Q: What surface of the target does this antibody Fv cover? Here are the sequences.

Target, a catalytic lytic transglycosylase from Geovibrionaceae, possibly a single domain: MYHLAKHIVLVAGLGLVTSSDEEIDRLVLNASQKYGADPKLIHIMINVESKGRQFAISRTGAMGLMQVMPTTFFDIADGDPFLAEDNIDAGVRYFTTQYRRFKRIDLALAAYNAGPQRVKDGKVPDFGETRHYIKRIMDVYVNTD

Starting Fv: VH: QVQLQESGPGLVKPSETLSLTCTVSGFSVKYNHLHWVRQAPGKGLEWLGVIYDDGDTDYNTPFTSRLTISVDTSKNQFSLKLSSVTAADTAVYYCARDVSLLLAHWGQGTLVTVSS VL: EIVLTQSPDFQSVTPKEKVTITCRASQSVSYNLHWYQQKPDQSPKLLIKHAKVLDSGIPSRFSGSGSGTDFTLTINSLEAEDAATYYCQQSLSDPFTFGQGTKLEIK

Predicted complex (target, then binder):
């Protein structure tokens, strides 16, 4: 899975057209309406995950605008993880699944960043990266009009 | 555009089962979490329960033995059944859509009266 | 379960005045407290999410504040159409619970 996803990225990245900011806005609205998410929160997540870089891949293999891991993406989606529409759809679906499971924004963000198995006893795990991830997103979400 | 509409009998006899359907448009029940809330005449809002996108449910404690929430993905509908009703179950019943644990979209509500 | 207590139960208000409604939770809900408006014979409408984030399309005269156990809904310059019953609601834990409601009427 990880090896295949990196191979797809290298091939798909050649000659592909990037989505405009306006198209990404529309895709976020569509996925948010489809799965019942707040598009303001999703935009903030995209900025923190990839800074809007459609072809981003992390050292551990997280892919695209919402930095979806290959195992997560191919478990829930059939498309191309570097097409903006398919990546946003998978990322929003995955996030809303965590939101249902954990019933709090901070716990859902922790599960998205660190994996749901790391969220125990209703507590954000004591990982510096995860705590910074949550803080970056929540500071903007709660305090921005 | 998102719409929810409750339907079902407005009058139910005591001891019988209250059965309601919520028909939705603008989103699929398949990918969404869906709630029932009721409001007795002149009273406040009471949360009844939720059905999640995987078919799992959570019910408010007083209703766990009497309440069933189910989904029909082919009709884009979800439903409520409340067994063994009494006059205390007389209320306006609302279906609502979950947006990140927020009840953002509501049906218009339907009054169900429990009377002999 | 988490009990939400609103104050006041009822308030008669003059247009253009500032109105404050409070909600106290029986235990901390952090910022998982939301506000709804219900006009006569209508379904509830989400106003404020996560204590202070206005829902889309809600007029800026509405604002929310607080965290933990003590929350406030403020209407800074009351309009006639704001006559309604207002409910707080917590989403921290099942069952979701609502406050008992605060009814605003225009003098």

A: It covers a mostly helical patch spanning target Ser32 to Leu41, Phe95 to Ile105, and Tyr141 and Val142. Numbering is sequential along each chain, rather than by an antibody scheme. The structures, and every judgment that binding rises, falls or holds, are computed rather than measured.

Q: Can you tell me whether VH D98L damages the interface?

A: VH Asp98, in CDR-H3, only grazes target Gly36. Yes, binding likely suffers greatly. The candidate has no reliable bound model. That faint contact cannot explain the loss; the aspartate may support the loop's shape.

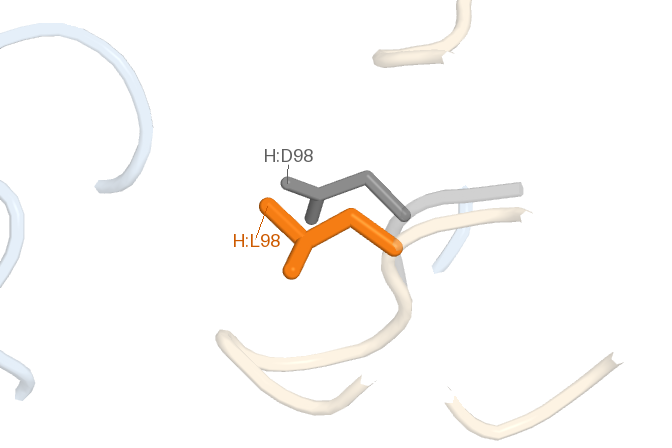
VH D98L, old side chain gray and new orange, with no target residue (blue in close-ups) near enough to draw. These views use one predicted model apiece and draw its polar contacts as dashes; the description keeps to bonds found in a majority of the models.

Q: Is VH V99I bad news for binding?

A: VH Val99, in CDR-H3, rests against target Gly36 and Ala37. The prediction is neutral news, so the starting design remains the incumbent, the best so far. Isoleucine keeps both contacts, while VH Val2 loses target Gln33. The extra carbon apparently adds little.

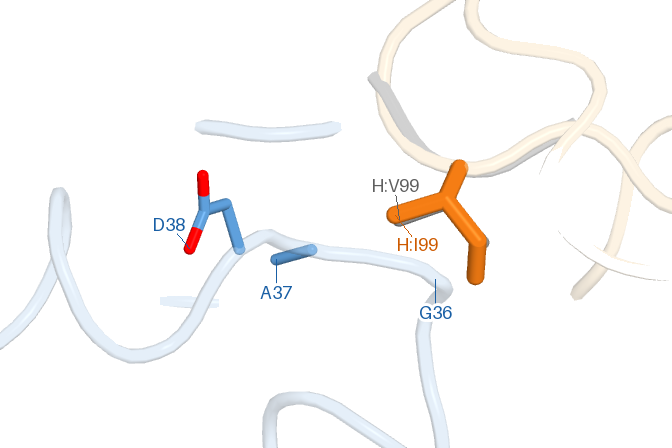
VH V99I beside target Gly36, Ala37 and Asp38.

Q: Does VH S100D favour or disfavour binding?

A: VH Ser100, in CDR-H3, hydrogen-bonds through its backbone to the target's Gly36 backbone and to Tyr99, which it also lies against. The substitution is predicted to do neither. Aspartate keeps those contacts, touches target Ala37 and hydrogen-bonds to the backbone of target Asp38. Bringing two acids together may cancel the gain.

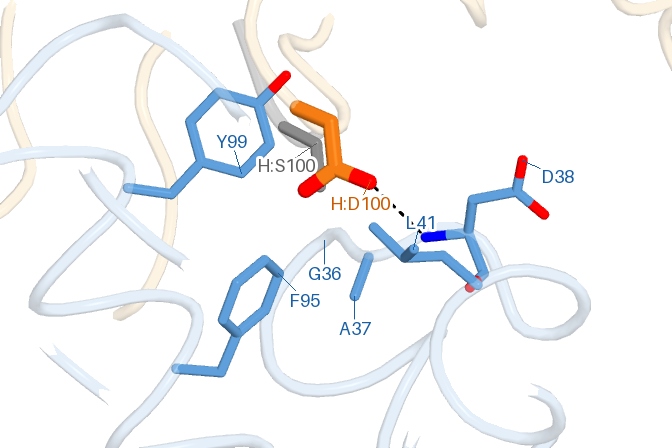
VH S100D with target Gly36, Ala37, Asp38 and Tyr99.

Q: Would VL H50V harm the interface?

A: VL His50, in CDR-L2, sits against target Ile105 and Tyr141. No, binding likely holds. Valine only brushes those two and target Tyr99, while VL Asn32 gains a hydrogen bond to the backbone of target Lys103, perhaps compensating.

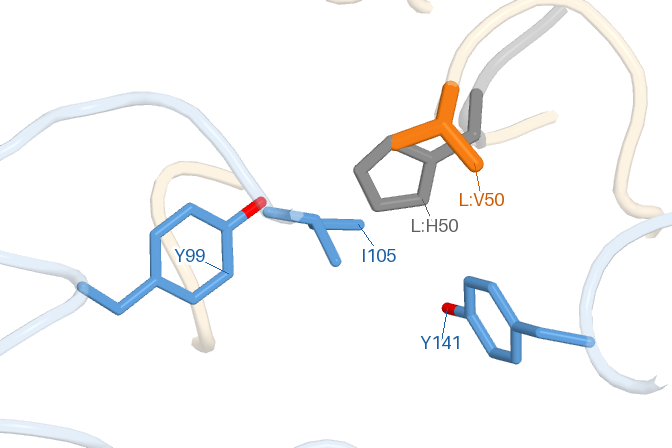
VL H50V with target Tyr99, Ile105 and Tyr141.

Q: Does VH G26T spell trouble?

A: VH Gly26, in CDR-H1, hydrogen-bonds through its backbone to target Gln33. No, predicted binding is about the same. Threonine keeps the bond, presumably because it needs no particular side chain. Elsewhere, VH Val2 loses target Gln33, and VH Asp53 loses its salt bridge to target Arg100.

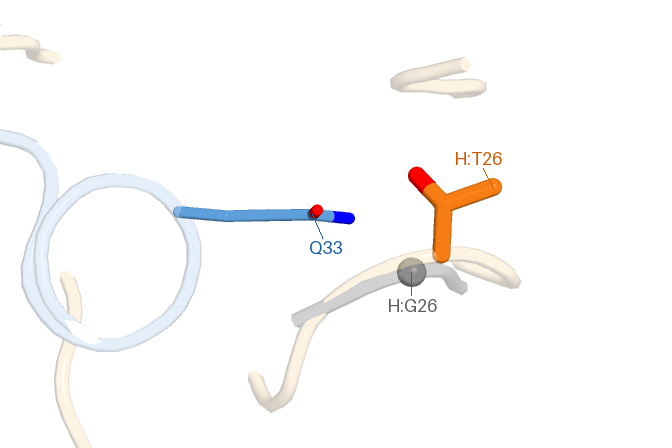
VH G26T beside target Gln33.

Q: Comment on whether VL K49N helps or hinders binding.

A: VL Lys49, a framework residue, forms a salt bridge with target Asp38. The substitution is predicted to hinder binding, and the candidate cannot be placed on the target with confidence. Shorter, uncharged asparagine probably cannot replace that charge pairing.

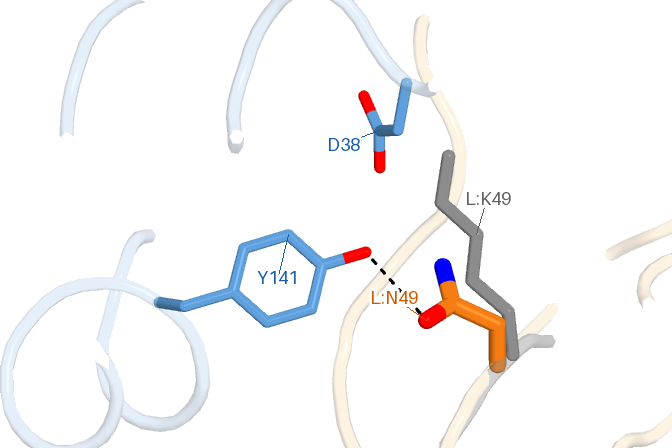
VL K49N with target Asp38 and Tyr141.

Q: Does VH S100L damage the interface?

A: The incumbent still has VH Ser100, bonded to target Gly36 and Tyr99. No, binding likely holds. Leucine lies against target Ala37, Asp38 and Tyr99 and keeps the Tyr99 hydrogen bond, but loses the one to Gly36. Broader packing may just balance that loss.

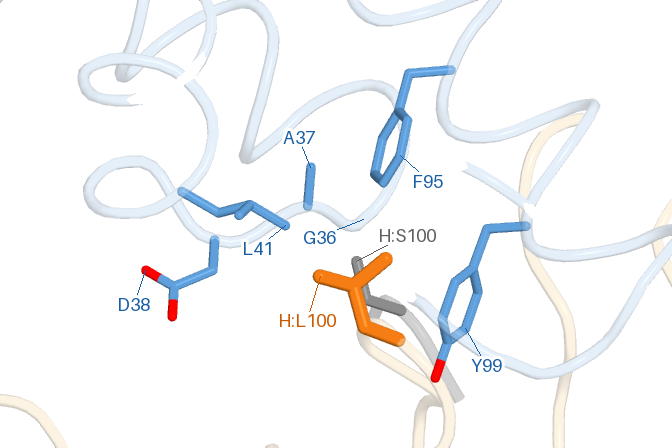
VH S100L with target Gly36, Ala37, Asp38 and Tyr99.

Q: Is VH S100Q bad news?

A: It replaces the same serine, with its bonds to target Gly36 and Tyr99. No, good news: predicted binding rises, and this candidate becomes the incumbent. Glutamine keeps the Gly36 bond, fits against target Ala37, Asp38 and Tyr99, and hydrogen-bonds to the Asp38 backbone, though the Tyr99 bond is absent in this model. Its long, neutral side chain seems to combine leucine's reach with aspartate's hydrogen bonding.

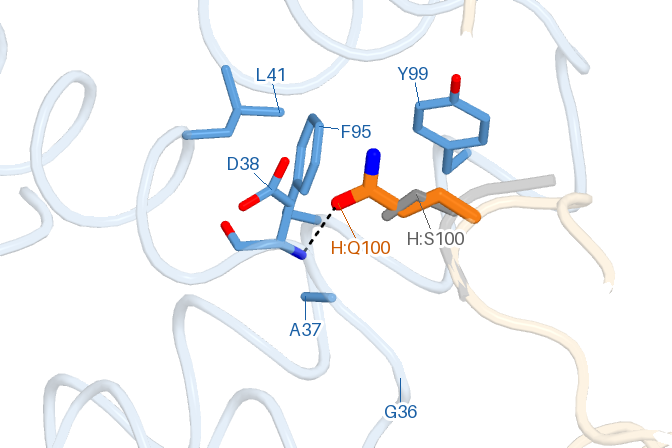
VH S100Q with target Gly36, Ala37, Asp38 and Tyr99.

Q: With that glutamine in place, does VH D98L hurt the interface?

A: VH Asp98 still only skims target Gly36. Yes, binding likely suffers badly. Leucine grazes target Gly36 and Tyr99, while VH Gln100 gains contact with target Leu41, and VH Leu101 with target Arg104. These contacts do not explain the drop.

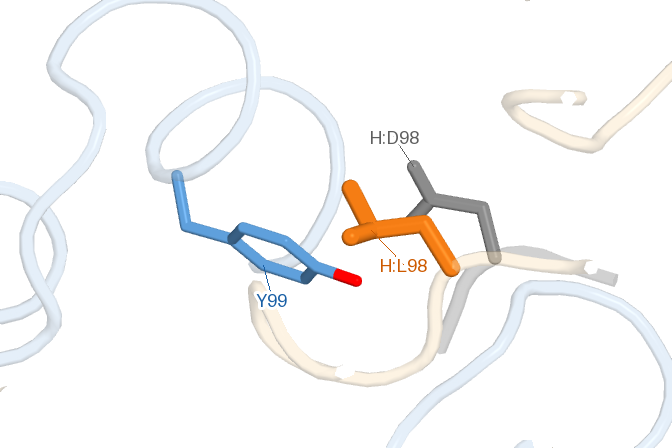
VH D98L beside target Tyr99.

Q: Does VH V99W favour or disfavour binding?

A: VH Val99 lies against target Gly36 and Ala37. Tryptophan is predicted to disfavour binding strongly, and no dependable bound arrangement emerges. Since isoleucine is tolerated, the likely problem is fitting a bulky double ring so near the target's backbone.

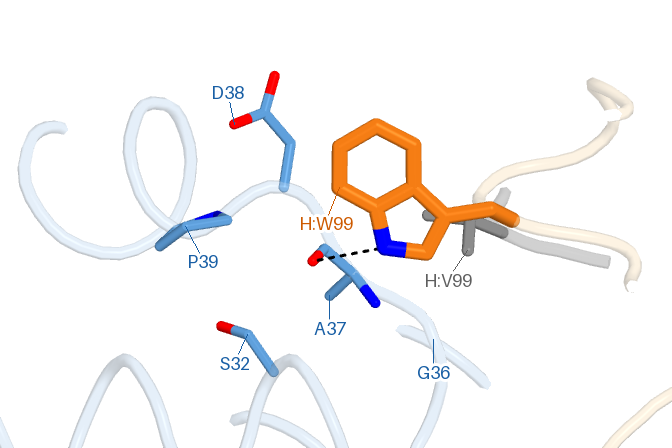
VH V99W with target Ser32, Gly36, Ala37, Asp38 and Pro39.

Q: Is VH Y52E bad for binding?

A: In the incumbent, VH Tyr52 of CDR-H2 leans on target Arg100. No, the prediction is neutral, and tyrosine stays. Glutamate finds no lasting target contact, which suggests that an opposite charge nearby does not guarantee a salt bridge.

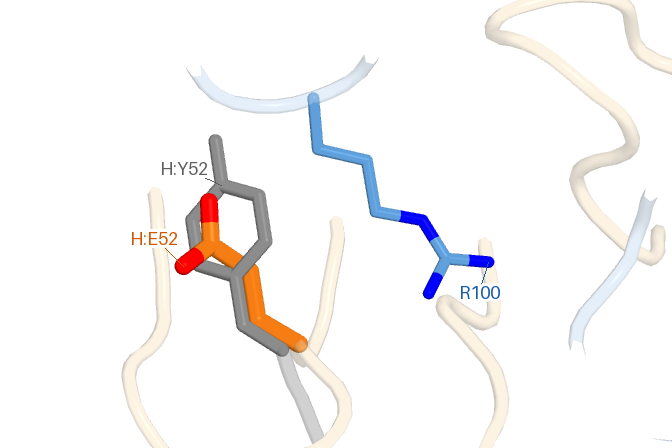
VH Y52E beside target Arg100.

Q: Which way does VH Y31E push binding?

A: VH Tyr31, in CDR-H1, rests on target Lys34 and Tyr35. The substitution is predicted to disfavour binding. Glutamate makes only glancing contact with either, so the ring's broad surface probably matters more than a negative charge near the lysine.

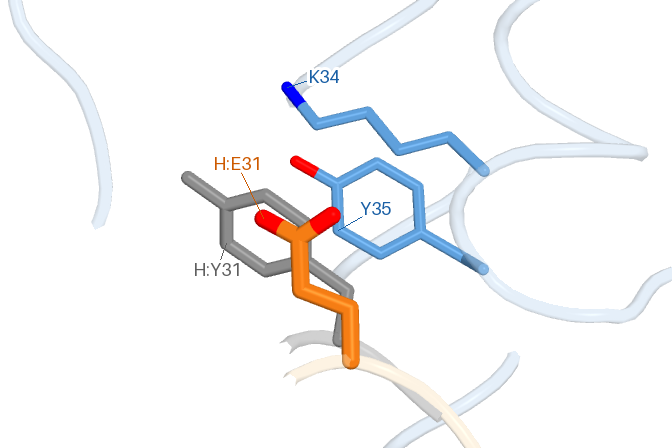
VH Y31E with target Lys34 and Tyr35.

Q: Can you tell me whether VL K52L damages the interface?

A: VL Lys52, in CDR-L2, touches target Val142 in the starting model but has no consistent contact in the incumbent. No, it likely benefits binding greatly, and this candidate takes over, carrying VH S100Q with it. Leucine settles against target Val142. A branched hydrocarbon plausibly suits that nonpolar spot better than a flexible, charged lysine.

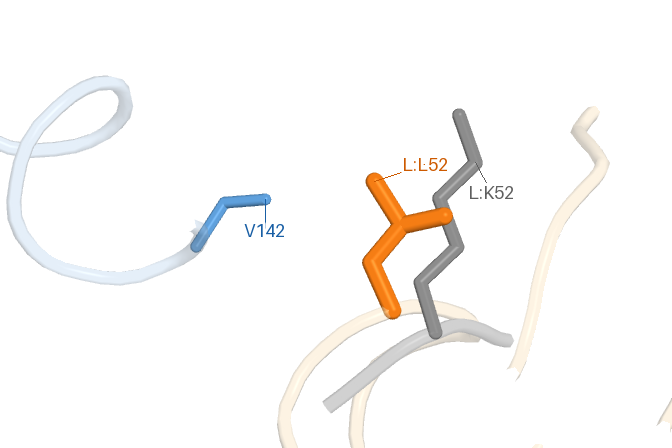
VL K52L beside target Val142.

Q: On this incumbent, is VH D98L bad news?

A: VH Asp98 again has just a faint contact with target Gly36. Yes, predicted binding suffers severely, with no trustworthy bound model. The same result in three backgrounds suggests a structural role for the aspartate within the antibody, though only leucine is tried in its place.

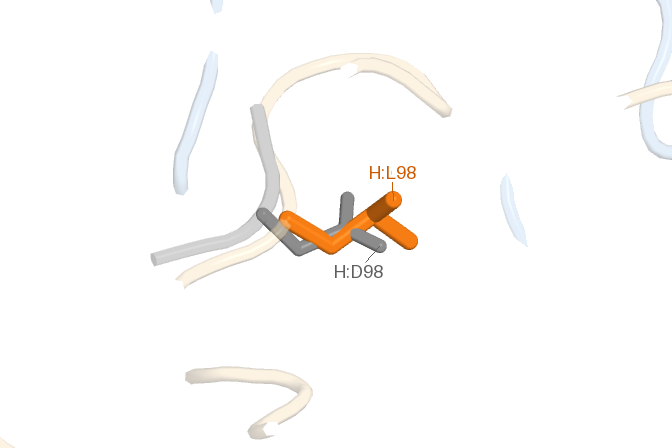
VH D98L, with no target residue close enough to draw.

Q: Comment on whether VH D54Q favours or disfavours binding.

A: In the incumbent, VH Asp54 of CDR-H2 forms a salt bridge with target Arg100. The substitution is predicted to disfavour binding strongly. Glutamine holds no stable target contact, probably because a neutral amide lacks the charge that attracts the arginine.

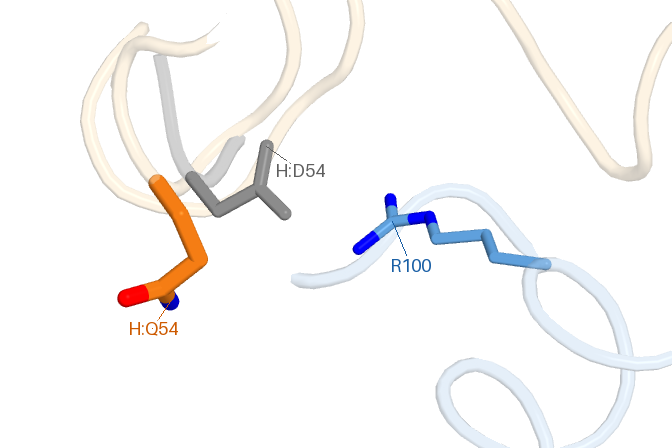
VH D54Q beside target Arg100.

Q: Which design comes out best overall?

A: The one carrying VH S100Q and VL K52L. It is predicted to bind far better than the start, with a confidently modelled interface.

Its sequence: VH: QVQLQESGPGLVKPSETLSLTCTVSGFSVKYNHLHWVRQAPGKGLEWLGVIYDDGDTDYNTPFTSRLTISVDTSKNQFSLKLSSVTAADTAVYYCARDVQLLLAHWGQGTLVTVSS VL: EIVLTQSPDFQSVTPKEKVTITCRASQSVSYNLHWYQQKPDQSPKLLIKHALVLDSGIPSRFSGSGSGTDFTLTINSLEAEDAATYYCQQSLSDPFTFGQGTKLEIK

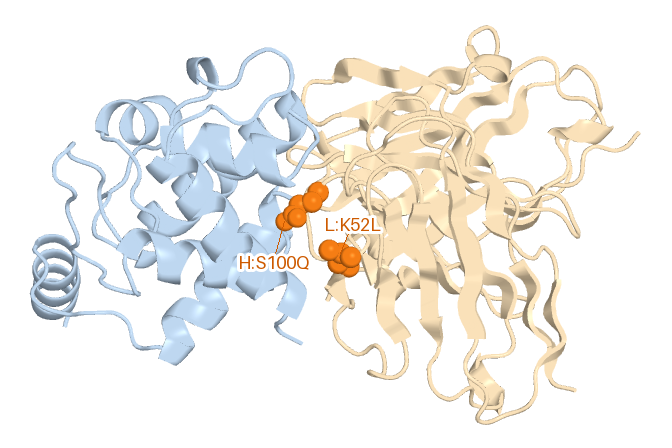
The whole final complex, target pale blue and binder pale orange, with side chains that differ from the start as orange spheres.

Q: What does this target want from a binder?

A: The predictions favour a close fit of CDR-H3 against the target's Gly36 to Asp38 loop and Tyr99. That means valine or isoleucine at VH 99, and glutamine at VH 100 to both pack and hydrogen-bond. Around it, they favour nonpolar leucine at VL 52 against target Val142, and aromatic VH Tyr31 on target Lys34 and Tyr35. They also favour two charge pairs: VL Lys49 with target Asp38, and VH Asp54 with target Arg100.

VH 26, VH 52 and VL 50 tolerate the substitutions tried, without predicted gain. The changes to avoid, on these predictions, are neutralising either charge pair, crowding VH 99 with tryptophan, trading VH Tyr31 for glutamate, and putting leucine in place of VH Asp98, however little that residue touches the target.